# Reshaping a nanobody against a CheX-like protein

The target is a chemotaxis phosphatase CheX-like domain-containing protein from Geobacteraceae.

Target sequence: MICKEILGQLNTTEEQLVELLDHDVREIFSTMVAAEISPSQPAVTVKKFKDCVTAMVGFAGNYNGMISINTPQKLAMAFASQMLGMEITECDDDVRDGLGEIANMIGGSFKHHFVTDGREVRLSTPSVISGDEYVMNVGSIPDTLTLMFEFNGENFMISVYLEAGE

Starting nanobody, numbered sequentially along its chain: QVQLVESGGGLVQAGGSLRLSCAASGYIDSIKINGWFRQAPGKEREGVAAMLILNGKELYADSVKGRFTISRDKGKNTVYLQMDSLKPEDTATYYCAALVYDPENPGGYQWGQGTQVTVSS

Predicted starting complex, target first:
Amino acid sequence: MICKEILGQLNTTEEQLVELLDHDVREIFSTMVAAEISPSQPAVTVKKFKDCVTAMVGFAGNYNGMISINTPQKLAMAFASQMLGMEITECDDDVRDGLGEIANMIGGSFKHHFVTDGREVRLSTPSVISGDEYVMNVGSIPDTLTLMFEFNGENFMISVYLEAGE
Amino acid sequence: QVQLVESGGGLVQAGGSLRLSCAASGYIDSIKINGWFRQAPGKEREGVAAMLILNGKELYADSVKGRFTISRDKGKNTVYLQMDSLKPEDTATYYCAALVYDPENPGGYQWGQGTQVTVSS
Repeated sequence: MICKEILGQLNTTEEQLVELLDHDVREIFSTMVAAEISPSQPAVTVKKFKDCVTAMVGFAGNYNGMISINTPQKLAMAFASQMLGMEITECDDDVRDGLGEIANMIGGSFKHHFVTDGREVRLSTPSVISGDEYVMNVGSIPDTLTLMFEFNGENFMISVYLEAGE
Repeated sequence: QVQLVESGGGLVQAGGSLRLSCAASGYIDSIKINGWFRQAPGKEREGVAAMLILNGKELYADSVKGRFTISRDKGKNTVYLQMDSLKPEDTATYYCAALVYDPENPGGYQWGQGTQVTVSS
């Protein structure tokens, strides 16, 4: 849950933030990736992700934060394949960099909506990691909002962490 | 909006080379990926080569790896596709493409008009 201080600073509510992120993420995937993703509520909470890719973009300024995408490698490959129009058979640096660009676009969309007092928030370059096994604590991290989506029968998540700047 | 103008297509014998050029103009700061697609008659348009503007990474379809090279002249906002060891199956209309993102108007892919490449055996 995002704390009230940050919500007040951004002049929004958690409900408005969820709606805005849901809309922007779905639009970015639809227009930039050619992927029609759907909101997801998995029947079983998954705490251990196998063969995943995580792309992260940080921002700093009037407020600080991080947007992350956590996705199975199979989905990351599909996203890269659709975005580039190329057949992708391995989760390699091309796939990781493609997911990084998606994270960057989501970060840019978030930044655009919450410019305050004419001061800018700066985005970091994307950081992307992949590995054989990950453990994720979904919905329990303070000051974090997590949205779940599905595509091709697989789940992935978008997380937003926010904190006051300075 | 971004305008893309291709040049350099033509007829070449198998084993030959061509170099395609694509000059970008307009709101070029919105370009995230610039590259090339191709479409042969009766087939779907496919990605050939791309450059991620953020870090300069070059990506290639498996069918052209080792034969095609994408490069960029940053000062002219122009990308090139050097096509070597051309095969008849490379015959297609080649399109310059830019994947543009603007938070107010996410544009997706913007396309040039295409240039024909024909490789004779």

All structures and binding outcomes here come from computation, and none has been measured.

## CDR3 and its neighbors

What happens with Y to F at position 101 and Y to W at position 109? The design ranks higher and becomes the running best. Binder F101 still lies against target I28, M32 and M105, and W109 preserves the hydrogen bond to target M83's backbone. Shedding a hydroxyl may suit that greasy patch, though either replacement could be responsible.

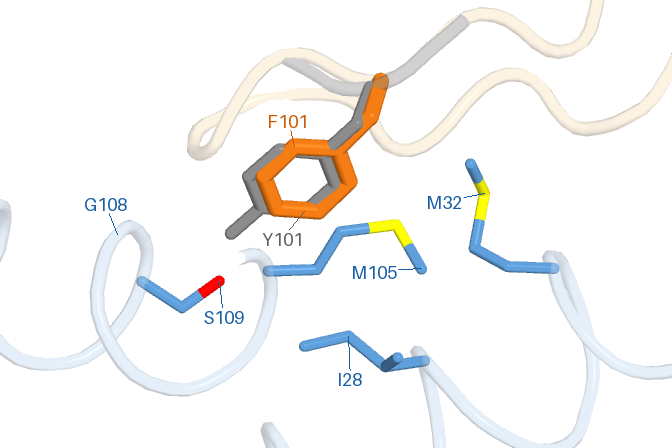
Y to F at position 101 near target I28, M32 and M105, with the old side chain gray, the new one orange and target residues blue. In every panel, a dashed line is a polar contact in that particular model; some don't hold up in repeat predictions, and the text doesn't count them.

What about A to L at position 50 with P to M at position 103? This is a poorer predicted binder. The leucine leans further onto target L84 and M86, but the methionine keeps only target H112, losing G108. Proline's stiffness may help shape the loop.

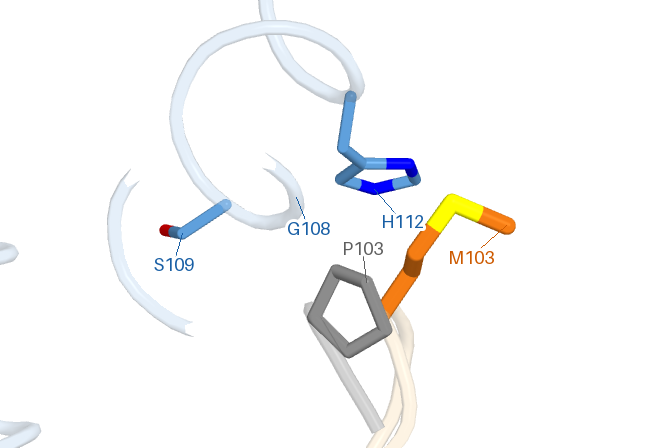
P to M at position 103, beside target G108, S109 and H112.

## CDR2 and the acidic patch

How do N to S at position 55, K to R at position 57 and F to Y at position 101 fare? They are predicted to be tolerated, with no clear gain, so the running best stands. Binder R57 retains salt bridges to target D94 and D97 and adds D93, while S55 settles against D97. The tyrosine touches the same residues as phenylalanine. Gains and losses could be cancelling.

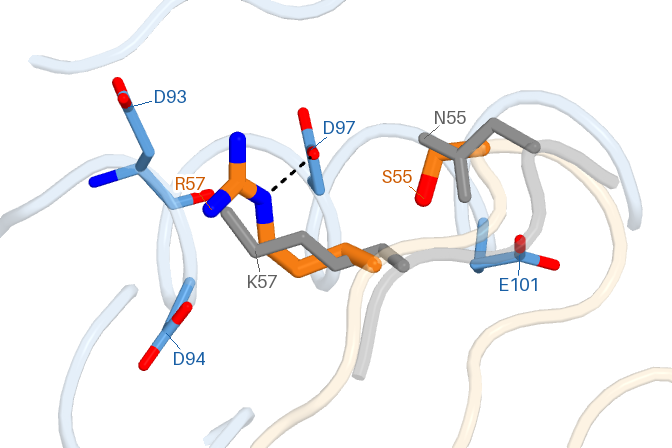
K to R at position 57 and N to S at position 55, near target D93, D94 and D97.

Does L to F at position 54, with G to E at position 107, change anything? The ranking is about level, and neither is kept. The ring holds on to target P126 and also reaches E101, suggesting room for a bigger hydrophobic group. Binder position 107 stays peripheral.

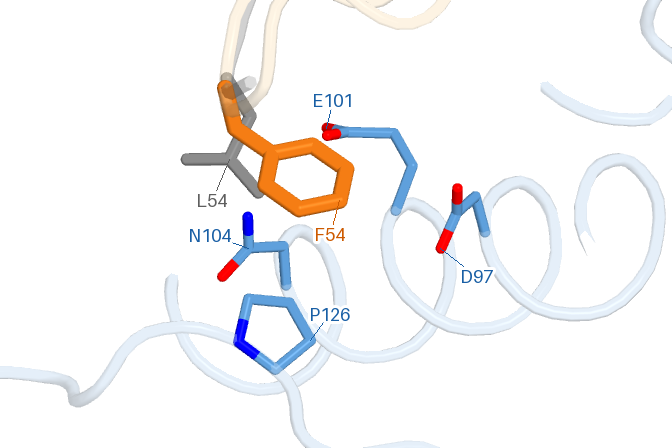
L to F at position 54, near target E101, N104 and P126.

## CDR1 and CDR3 along the helices

What follows from I to A at position 33, F to L at position 101 and P to D at position 103? Together they are predicted to destabilize the complex. Leucine keeps the ring's hydrophobic partners, but alanine loses an already faint contact. Binder D103 hydrogen-bonds to target H112 while binder E104 lets go of it, so the neighboring acids may compete.

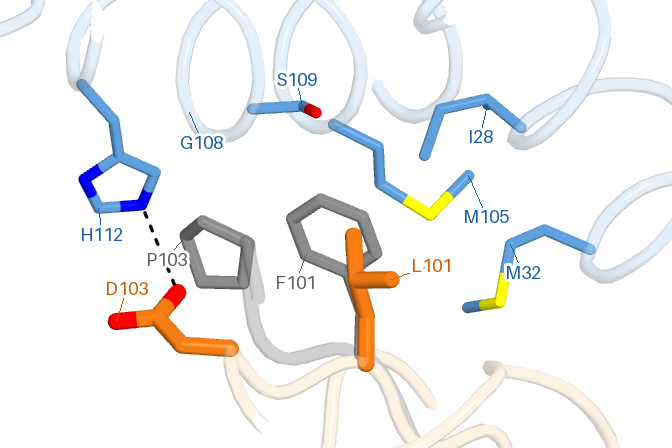
F to L at position 101 and P to D at position 103, with target I28, M32, M105 and H112.

And I to Y at position 33, F to S at position 101 and G to K at position 107? This step ranks far lower. Serine hydrogen-bonds to target E101 and N104 but abandons I28 and M32. The nanobody shifts, breaking its K57 salt bridge to target D97. Polar bonds seem a poor substitute for a ring here.

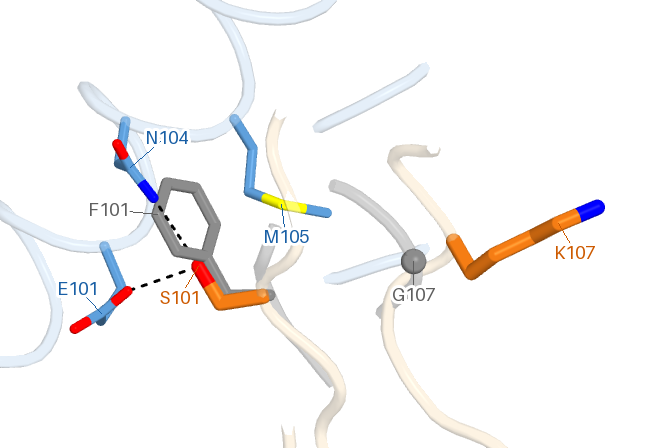
F to S at position 101 and G to K at position 107 near target E101, N104 and M105, with the old binder overlaid on the new pose.

How does K to S at position 32 pair with P to I at position 106? The pair is predicted to be damaging. Serine gains a hydrogen bond to target E101, and isoleucine keeps proline's contacts with target E27, T31 and M32. However, binder E104 loses its hydrogen bond to target H112, perhaps because the loop is less constrained.

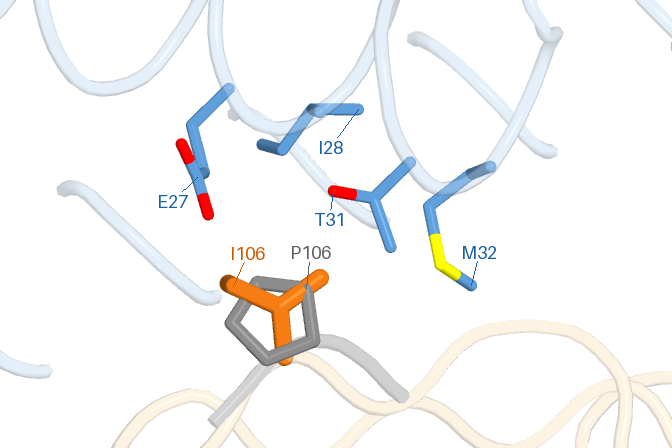
P to I at position 106, beside target E27, T31 and M32.

## The CDR2 and CDR3 contact surfaces

What do K to N at position 57 and V to I at position 100 do? They make a much poorer predicted binder. Salt bridges to target D94 and D97 give way to a hydrogen bond with D97. Binder position 100 only grazes target M32 either way, so the lost charge is the likelier cause.

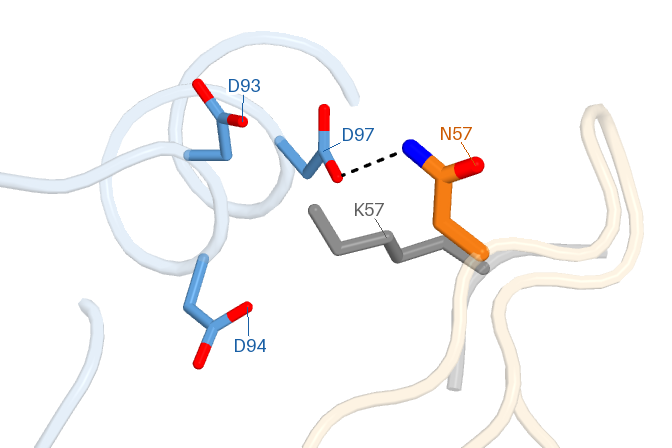
K to N at position 57, facing target D93, D94 and D97.

What if K to Y at position 57 comes with V to W at position 100 and P to K at position 103? The design ranks far lower. It cannot be placed reliably on the target, so its contacts are unknown. Removing the lysine that pairs with target D94 and D97 plausibly contributes.

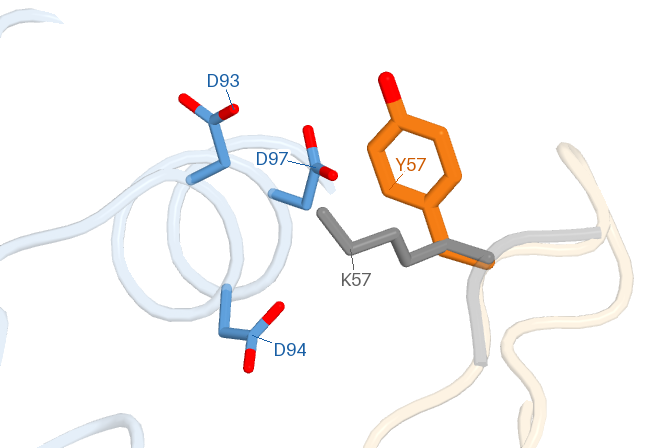
K to Y at position 57 near target D93, D94 and D97, with the variant overlaid on the earlier pose.

Where do L to I at position 54 and P to Q at position 103 lead? They are predicted to be severely damaging. Isoleucine, branching closer to the backbone than leucine, loses target P126. Glutamine gives up proline's close fit against target G108 and H112, and binder E104's hydrogen bond to H112 disappears too.

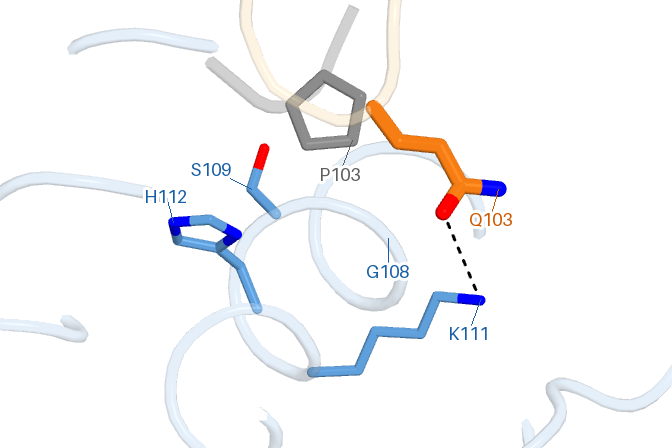
P to Q at position 103, with target G108, S109, K111 and H112.

How about L to Y at position 59 and P to Y at position 106? The result ranks lower. Binder Y59 adds target L84, M86 and a hydrogen bond to D97, while binder Y106 bonds to target D24. The extra bulk may cost more than it earns: binder L54 leaves target P126, and binder W109 loses its bond to target M83.

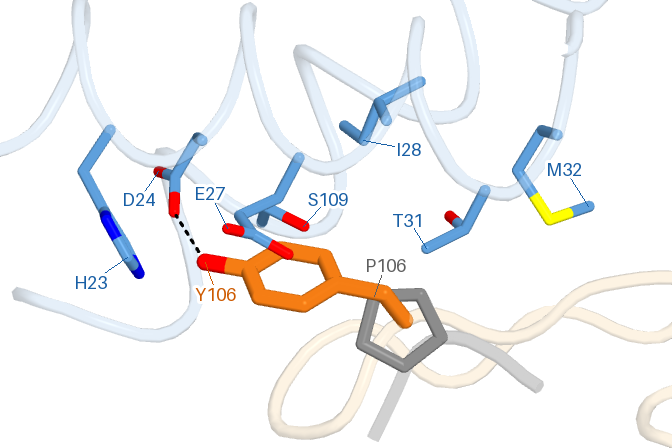
P to Y at position 106, near target H23, D24, E27 and I28.

What comes of K to N at position 57, L to Y at position 99 and V to Y at position 100? Predicted binding is far poorer, and no trustworthy arrangement emerges to explain it. The step removes the charge facing target D94 and D97, and may crowd target M32 and M83, where binder L99 normally rests.

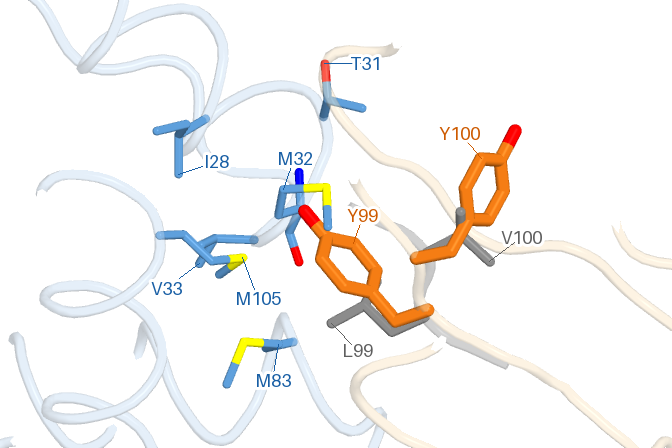
L to Y at position 99 and V to Y at position 100 near target M32 and M83, with the variant overlaid on the earlier pose.

What is the effect of I to V at position 33, L to F at position 52 and L to P at position 54? The complex is predicted to be less stable. Phenylalanine adds target L84 and G98, but proline loses target P126, and binder K57 no longer pairs with target D97. The new packing apparently fails to cover those losses.

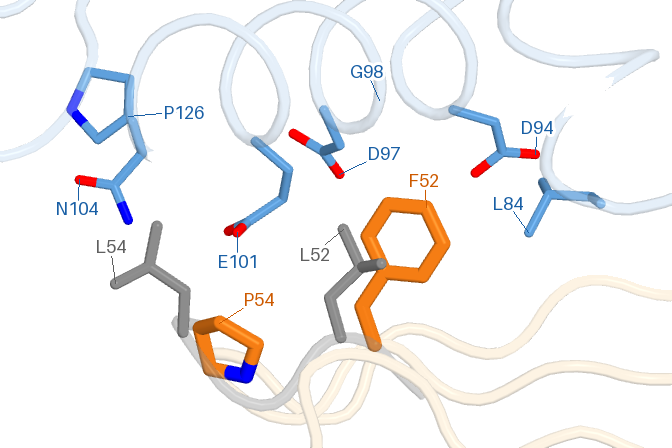
L to F at position 52 and L to P at position 54, with target L84, D97, G98 and P126.

How do I to L at position 53, L to P at position 59 and G to Q at position 107 compare? They are predicted to be advantageous, and all enter the running best. Binder P59 keeps target D94 and adds hydrophobic L84 and M86, while the other replacements make little or no contact, so proline is the likeliest contributor. Binder N55 gains a hydrogen bond to target D97, although binder K57 loses its salt bridge to target D94.

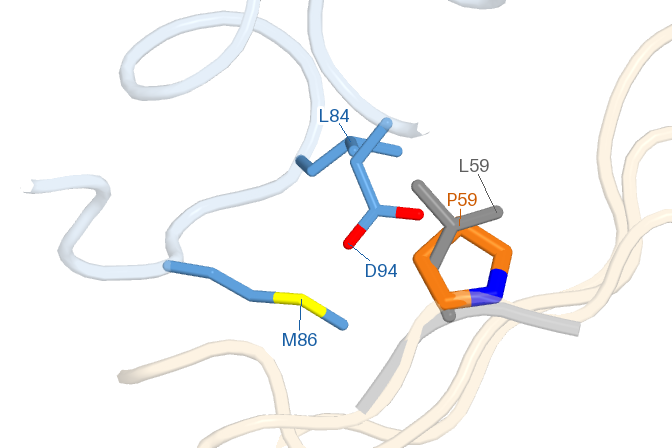
L to P at position 59, beside target L84, M86 and D94.

## Around the target's methionines

What happens with L to P at position 54, L to T at position 99 and E to S at position 104? This step ranks far below the new running best. Proline loses target E101, N104 and P126, threonine merely brushes target M32, and serine drops the hydrogen bond to target H112. These shorter side chains seem unable to span the gaps.

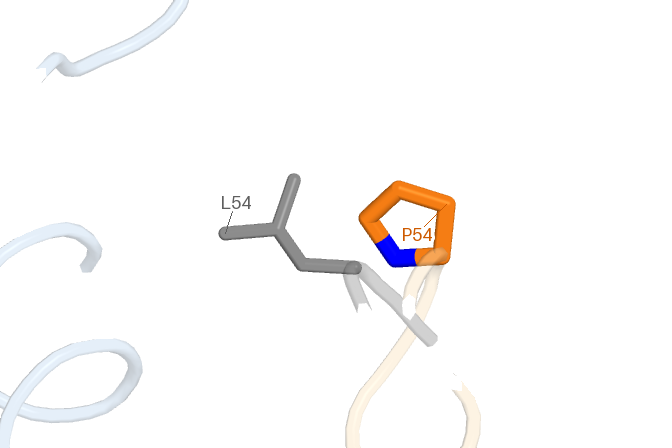
L to P at position 54, with the old binder overlaid on the new pose and no target residue near enough to draw.

And I to T at position 33, L to I at position 54 and F to A at position 101? They are predicted to destabilize the complex greatly. Alanine loses target I28 and M32, and isoleucine again misses target P126. The nanobody moves, possibly for lack of these supports, and its K57 salt bridge to target D97 breaks.

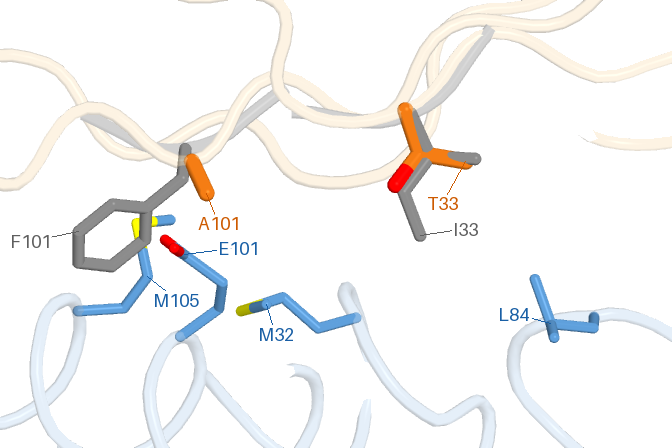
F to A at position 101 and I to T at position 33 near target M32, L84, E101 and M105, with the old binder overlaid on the new pose.

What about F to V at position 101 with P to L at position 106? This is a far poorer predicted binder. The nanobody repositions, with valine touching target N104 and M105 but neither I28 nor M32. Leucine loses proline's hold on target E27 and M32. Hydrophobicity alone appears insufficient without the matching shape.

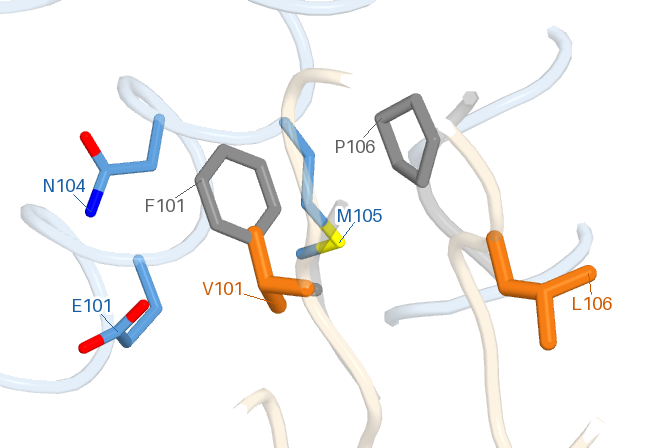
F to V at position 101 and P to L at position 106 near target E101, N104 and M105, with the old binder overlaid on the new pose.

## The whole interface

The best design overall ranks far above the start. It carries I to L at position 53, L to P at position 59, Y to F at position 101, G to Q at position 107 and Y to W at position 109.

Final sequence: QVQLVESGGGLVQAGGSLRLSCAASGYIDSIKINGWFRQAPGKEREGVAAMLLLNGKEPYADSVKGRFTISRDKGKNTVYLQMDSLKPEDTATYYCAALVFDPENPQGWQWGQGTQVTVSS

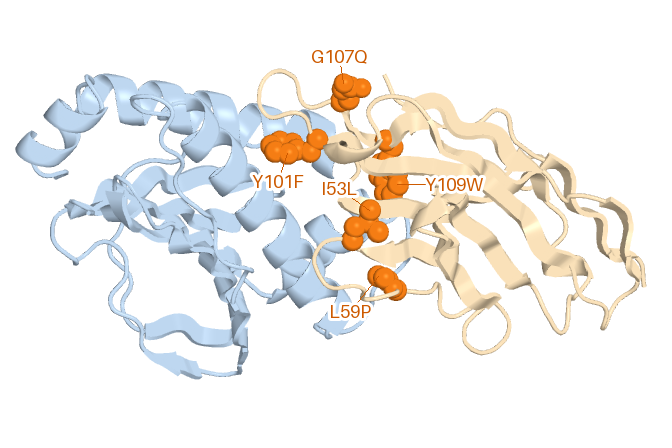
The final complex, with the target pale blue, the binder pale orange and side chains that differ from the start as orange spheres.

Because replacements come in groups, individual preferences are inferences. The predictions favor an aromatic ring at binder position 101 against target I28, M32 and M105, supported by binder L99 on target M32 and M83 and a hydrogen-bond donor at binder position 109. In CDR2, they favor lysine or arginine at 57 facing target D97, leucine or phenylalanine at 54 reaching target P126, and compact proline at 59 beside target L84 and M86.

They also favor keeping binder P103 and P106, with binder E104 bonded to target H112. Designs that remove the ring at 101, neutralize 57, put isoleucine or proline at 54, or replace either CDR3 proline all rank lower, even when they gain contacts elsewhere.